The target is the PhnO protein from Runella.

Target sequence: MPSIFLRRATPPDVTLIYSFLCELEEETFDFEQFNTIYNRNLLNPDCHYFLAFDHDRCVGYASVHAQWLLHHCGKVGEIQEMFVIPDYRSKGIGQLLIQQLFEVAQHENFEILEVTANKKRLDTHRFYERQGLERTHFKFVKKMK

Starting minibinder sequence: REVRITLKLKGFTQEEKNEFLAALQTKDEDEAYDEMVSKTGKDPEQVESFFAGLLLLIEAFAS

A model of the two together, with the target as the first chain:
């Protein structure tokens, strides 16, 4: 198990995050605009960005943006991105990042933590199959675009 | 097609949330669920909903 260090992102981290998000989205973003948006969001106390490191190597990234939503009567954290580099997947780094987001949620008093995921990227989980017809309830929200 | 995964955090302490996450690392998923229901004494449907959402969240980032 690698020894993983987590910290908040800072302005110099923009190049790391840019590379991750271009890879994740399979797109080459305009860097000047990306950098402008990133630095604006870093000043926003409702935007939270974290990096995971194995020594000097950045191996993961997670972000959450918070909003006060009337229909939840509370603060909702929306996970914007979570990315772990391929060589480090299935090594518990995603779980460390999720734990960090739970800490943010407690400190900032989130009622709900949400993420939107492509259904094709989710496999049927064995737990759901064993529980699904008689015990399992899921709340899925379809996002209108 | 997009699906939104929602984790309702109300009704769980930080310790409980971290315990759910840790149990998924060390136990069969059904054993982890049963242990968390027994240990917390909470409504089984509330625990199941949180646990299912957590599993989906973990899987979304493992893919």
């Amino acid at each position: 198990m690698p020894s993983i260090f987590l910290r908040r992102a800072t302005p110099p981290d923009v190049t790391l995050i840019y590379s991750f998000l271009c890879e994740l989205e399979e797109e080459t973003f305009d860097f000047e605009q990306f950098n402008t948006i990133y630095n604006r969001n870093l000043l926003n106390p409702d935007c939270h960005y974290f990096l995971a490191f194995d020594h000097d190597r950045c191996v993961g990234y997670a972000s959450v943006h918070a909003q006060w939503l009337l229909h939840h009567c509370g603060k909702v954290g929306e996970i914007q991105e979570m990315f772990v580099i391929p060589d480090y997947r299935s090594k518990g780094i995603g779980q460390l990042l999720i734990q960090q987001l739970f800490e943010v949620a407690q400190h900032e008093n989130f009622e709900i933590l949400e993420v939107t995921a492509n259904k094709k990227r989710l496999d049927t989980h064995r737990f759901y199959e064993r529980q699904g017809l008689e015990r399992t309830h899921f709340k899925f929200v379809k996002k209108m675009k | 097609r997009e699906v939104r995964i929602t984790l309702k955090l109300k009704g769980f302490t930080q310790e409980e949330k971290n315990e759910f996450l840790a149990a998924l690392q060390t136990k069969d998923e059904d054993e982890a669920y049963d242990e968390m229901v027994s240990k917390t004494g909470k409504d089984p449907e509330q625990v199941e909903s949180f646990f299912a959402g957590l599993l989906l969240l973990i899987e979304a980032f493992a893919s």

Every structure and binding outcome described here was computed, not measured.

## Design 1: L21Y

L21Y amounted to a predicted downgrade to binding. In the starting design, L21 on the binder's first helix lay against Q95, I98 and Q99 of a target helix. With tyrosine there, the binder could not be placed reliably on the target. The larger, more rigid ring may not have fitted between the helices. The starting design was kept.

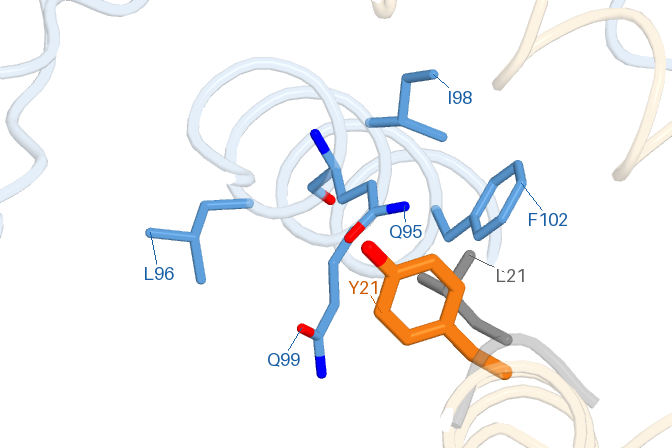
L21Y near target Q95, I98, Q99 and F102, with the old side chain in gray, the new one in orange and target residues in blue. The close-ups each come from a single predicted structure, whose polar contacts are dashed; the text follows the consensus of the predictions, so the two can differ.

## Design 2: V3E+Q25N+A60E

Relative to the starting design, V3E+Q25N+A60E was predicted to bind worse. Binder V3 had paired its strand backbone with target A117 and touched target K119 and F140. On the binder's first helix, Q25 had hydrogen-bonded to target Q95, while A60 on its third helix had only grazed target A117, R121 and L122. The variant gave no dependable complex, so the loss could not be traced to any one mutation, and the set was dropped.

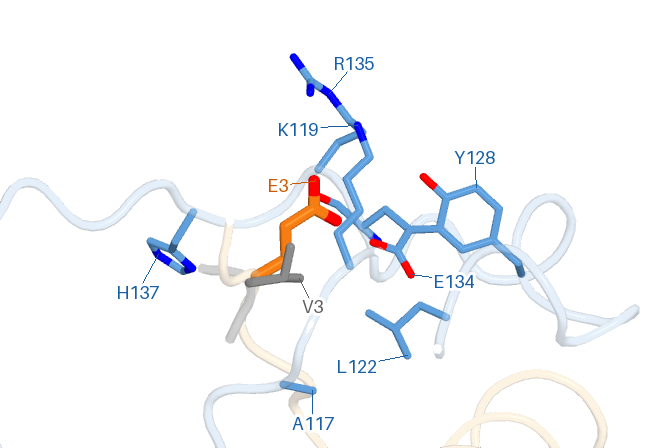
V3E with target A117, K119, L122 and R135.

## Design 3: V3E+Q14A+K17M

Predicted affinity for the V3E+Q14A+K17M variant went up. Binder E3 kept the backbone bond to target A117 and traded contact with target F140 for a salt bridge to target K119. On the binder's first helix, the smaller A14 left target F102, lay against target E103 and Q106, and bonded to the latter through its backbone. Binder M17 covered target F102 as lysine had, but with an uncharged side chain suited to a nonpolar patch.

The binder also shifted, and its N18 gained a hydrogen bond to target E103. No mutation could be credited alone, and all three were carried forward.

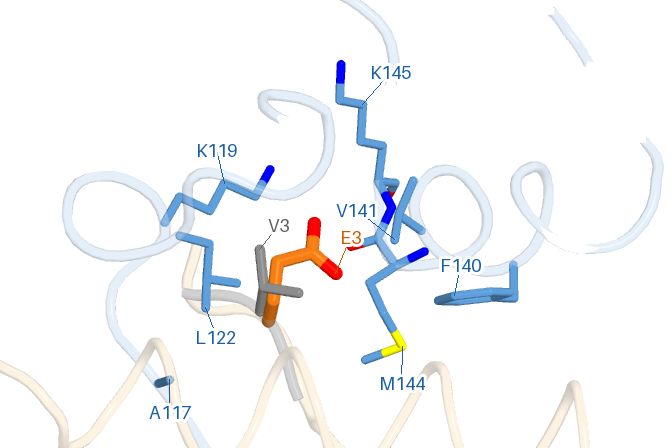
V3E with target A117, K119, L122 and F140.

## Design 4: L54F

L54F was modelled as a neutral mutation for binding. Both leucine and phenylalanine at this third-helix position rested on target F102. As the binder shifted, its A14 gained contact with that ring and its L7 lost it. The extra bulk seemed to redistribute the packing without improving it, and leucine was retained.

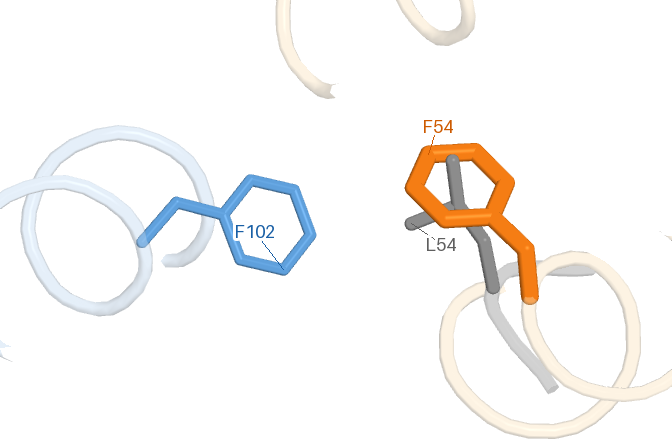
L54F beside target F102.

## Design 5: L57W

Compared with the best design so far, L57W was expected to bind worse. Binder L57, on the third helix, had touched target I98. Tryptophan also reached target I79, L113, E114 and V115, but the binder moved and its L21 came off target F102. The large indole may have displaced neighbouring packing, so touching more of the target did not mean a better fit. Leucine stayed.

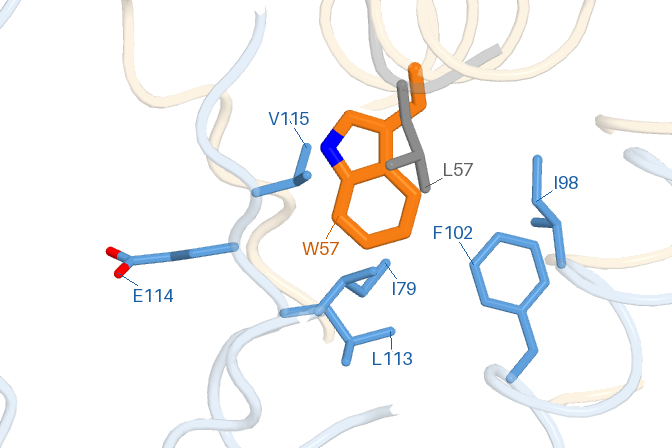
L57W among target I79, I98, L113, E114 and V115.

## Design 6: I5L

Predicted affinity for the I5L variant fell sharply. I5, in the middle of the binder's strand, had met target V115 through both backbone hydrogen bonding and side-chain packing. Leucine left no trustworthy bound arrangement. Because the two residues are equal in size and similarly hydrophobic, the position probably depended on isoleucine's particular shape. The mutation was discarded.

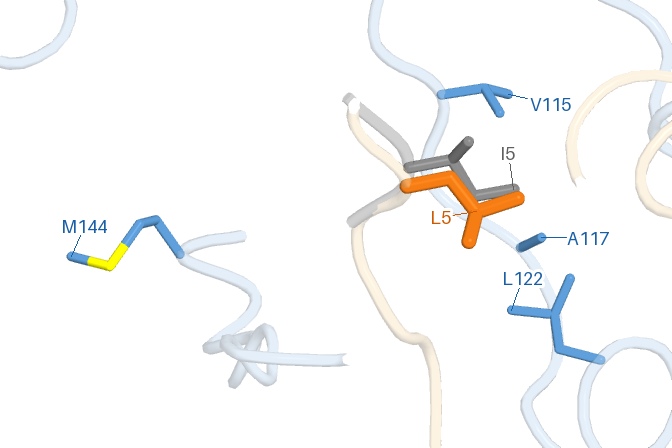
I5L with target V115, A117, L122 and M144.

## Design 7: E2H

E2H came out as neutral for predicted binding. E2 in the binder's strand had leaned on target T116, and histidine kept that contact while also reaching target A117. The glutamate had formed no salt bridge, which may explain why its charge was dispensable. Design 3 remained the best design so far.

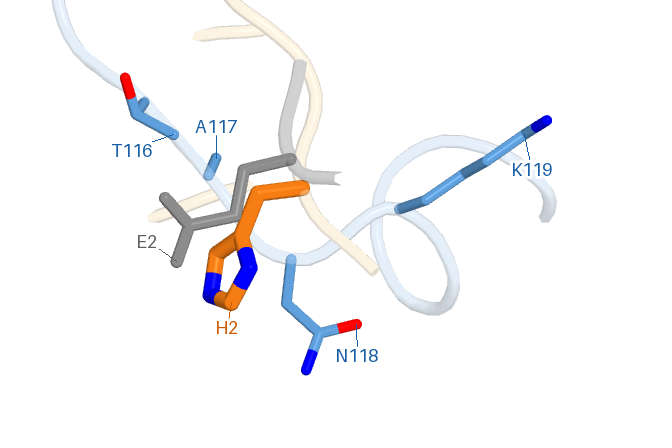
E2H alongside target T116, A117, N118 and K119.

## Design 8: E2R+E3I+L9F

Against the best design so far, E2R+E3I+L9F was predicted to bind far worse. E2R reversed the charge beside target T116, and E3I removed the acid that had paired with target K119. L9F enlarged a binder loop residue that had nestled against target F110, E111, I112 and L113. Losing the salt bridge or crowding the loop could each have hurt, but no reliable complex emerged and the effects could not be separated. None was kept.

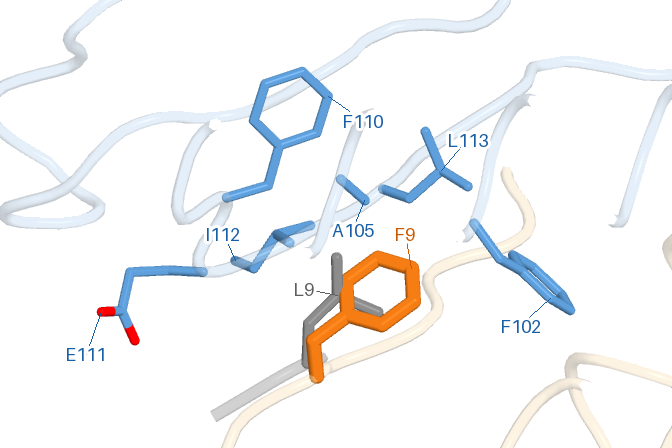
L9F near target F110, E111, I112 and L113.

## Design 9: F50E

Computed affinity for the F50E variant dropped steeply. F50 on the binder's third helix had packed against target F102, as had binder M17, L21 and L54. With glutamate, the binder's position became uncertain. The likely cost was replacing an aromatic ring with a charge in a hydrophobic cluster, where it would be poorly solvated. Phenylalanine was retained.

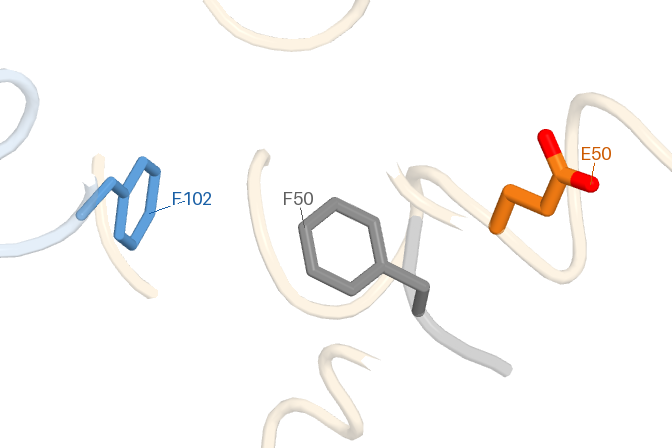
F50E beside target F102.

## Design 10: E2F+I5V+M17D

E2F+I5V+M17D was a large downgrade to predicted binding. Binder E2, I5 and M17 had contacted target T116, V115 and F102, respectively, and the variant had no credible placement. Valine shortened a side chain already sensitive to shape, while aspartate brought a charge toward target F102, echoing F50E. Either was a plausible cause, though a contribution from E2F could not be excluded. The set was dropped.

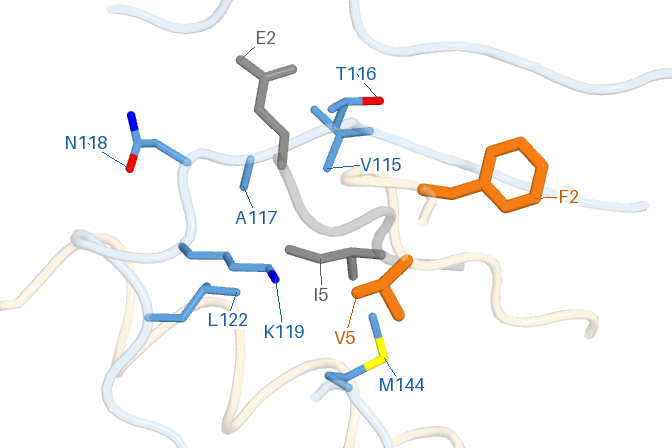
I5V and E2F laid onto the earlier design's pose, near target V115, T116 and A117.

## Design 11: A62G

Relative to design 3, A62G was expected to bind better. In the binder's C-terminal loop, alanine had only brushed target S90, and glycine sat just as lightly near target G94, Q95 and I98. Those faint contacts did not explain the gain. Neighbouring binder F61 newly packed against target A117, so glycine's backbone freedom may have helped the end of the helix settle. A62G was carried forward.

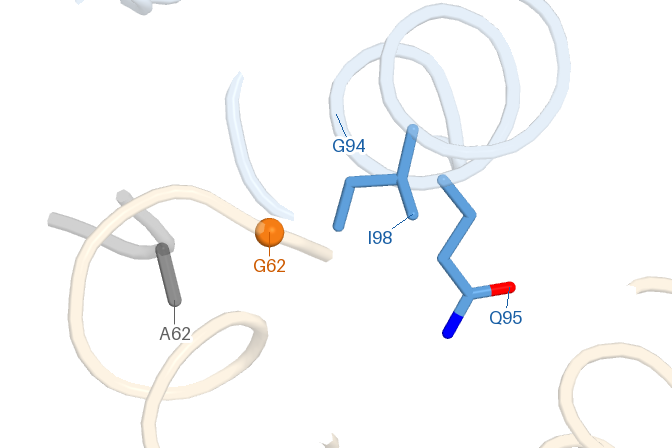
A62G with target G94, Q95 and I98.

## Design 12: E59D

Predicted affinity for the E59D variant rose. E59 on the binder's third helix had touched target L122 and hydrogen-bonded to target T124 and the backbone of target D123. Aspartate stayed against target L122 but now packed against and hydrogen-bonded to target H125.

Binder E29 also gained a hydrogen bond to that histidine, binder L56 reached target L122, and the backbone of binder G62 bonded to target Q95. With the charge unchanged, the shorter side chain probably allowed a closer fit to this target loop. E59D joined the best design so far.

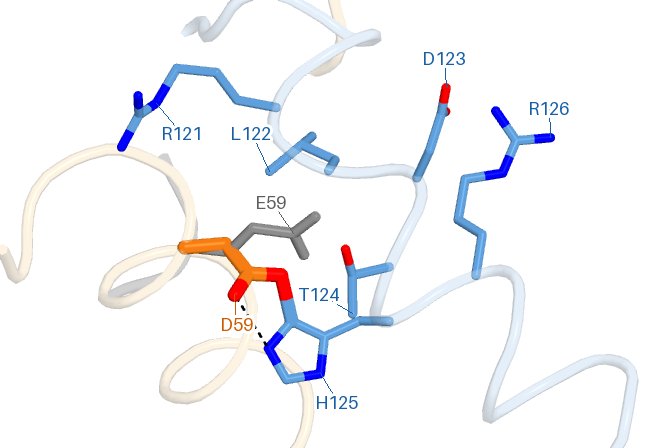
E59D beside target L122, D123, T124 and H125.

## Design 13: L21I+L24V+A60E

L21I+L24V+A60E counted as a downgrade to modelled binding. On the binder's first helix, I21 kept leucine's contacts with target I98, Q99 and F102 and added target Q95, while position 24 made no lasting contact before or after. Binder E60 touched target A117 but lacked alanine's backbone bond to target R121.

Binder F61 also lost target A117, and binder L55 lost target H125. A60E had now appeared in two unfavorable sets, suggesting crowding there, but it was not tested alone. None of the three was kept.

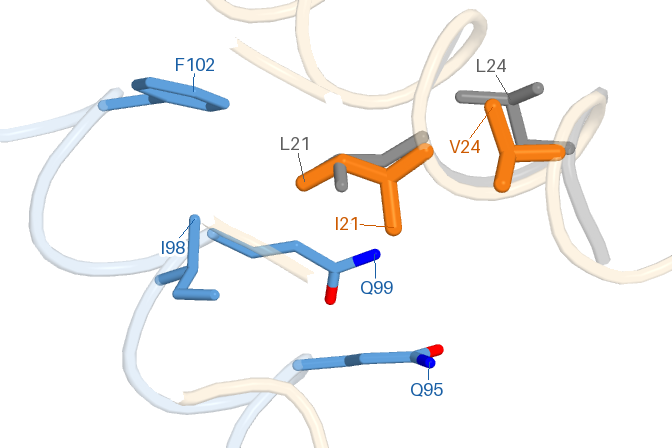
L21I and L24V with target Q95, I98, Q99 and F102.

## Design 14: S63N

S63N was predicted to bind about as well as the best design so far. The binder's terminal serine had formed a backbone hydrogen bond with target G94. Asparagine merely skimmed target S90, K91, G92 and G94, and binder G62 lost its bond to target Q95. These bonds at the chain's end apparently contributed little. Serine stayed.

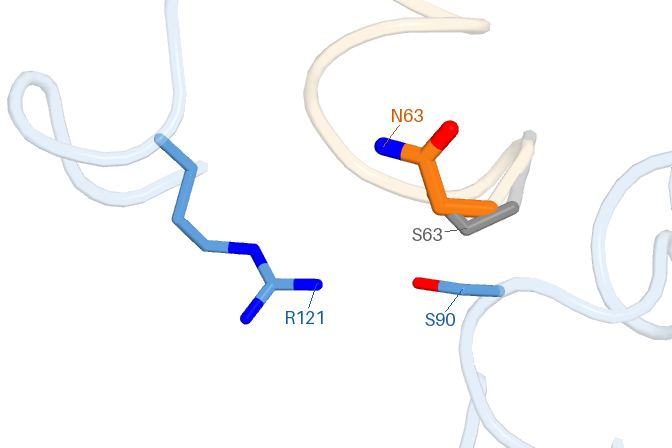
S63N near target S90 and R121.

## Design 15: L9T

Expected affinity for the L9T variant went down. Threonine preserved the binder loop's backbone bond to target E111, touched target A105 and hydrogen-bonded to the backbone of target F110. However, it gave up leucine's packing along target F110 through L113.

Although binder T6 and K10 gained contacts nearby, binder E3 and L56 came off target L122, and binder E29 lost its bond to target H125. The new polar contacts seemingly could not replace leucine's hydrophobic fit, and the mutation was dropped.

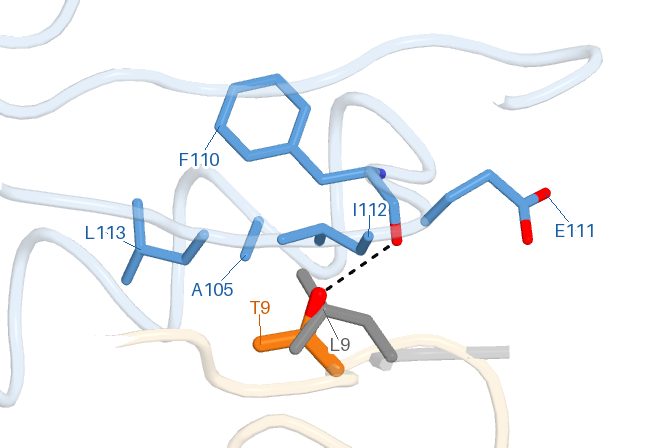
L9T among target A105, F110, E111, I112 and L113.

## Design 16: K8P

K8P was an upgrade to predicted binding. At the end of the binder's strand, lysine had scarcely reached target E111, and proline made only glancing contact with target E111 and I112. Farther away, the backbone of binder D30 bonded to target R130 and binder Y33 met target Q131, although binder R1 approached the like charge of target K120. The local contacts did not explain the gain, but proline may have stiffened the backbone leading into binder L9. K8P was kept.

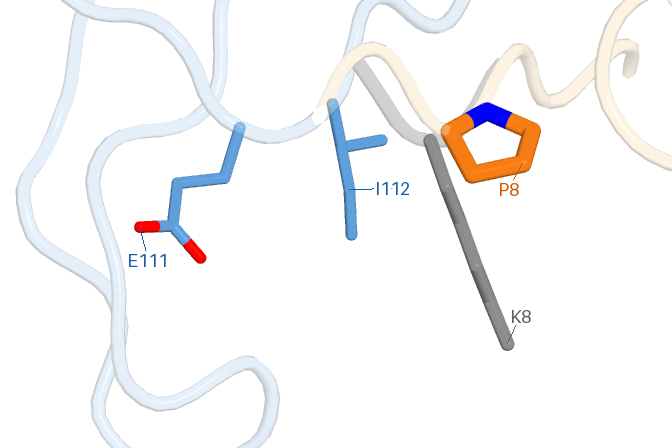
K8P beside target E111 and I112.

## What the predictions favored

Design 16 was the best overall. It carried V3E+K8P+Q14A+K17M+E59D+A62G, had a confidently modelled interface, and was predicted to bind far better than the starting design.

Final sequence: REERITLPLKGFTAEEMNEFLAALQTKDEDEAYDEMVSKTGKDPEQVESFFAGLLLLIDAFGS

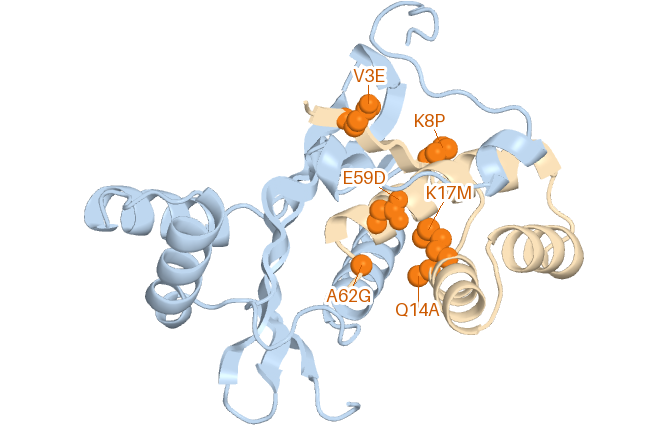
The final complex, with the target in pale blue, the binder in pale orange and side chains that differ from the start as orange spheres.

The predictions favored a binder strand paired by its backbone with target L113, V115 and A117, with isoleucine at binder position 5 and leucine just beyond the strand at 9. They also favored nonpolar cover for target I98 and F102, supplied by binder L7, M17, L21, F50, L54 and L57.

Acidic binder residues served the polar parts of the site. Aspartate was preferred to glutamate at 59, near target H125. In the final complex, binder E29 bonded to the same histidine, binder D30 and D34 paired with target R130, and binder E3 paired with target R135 in place of K119. Proline at binder position 8 and glycine at 62 helped despite minimal contact, probably through backbone shape, while positions 2, 54 and 63 tolerated the single mutations tried.

The changes to avoid in the binder, on these predictions, were large aromatics at 21 or 57, leucine at 5, a small polar residue at 9, and negative charge facing target F102.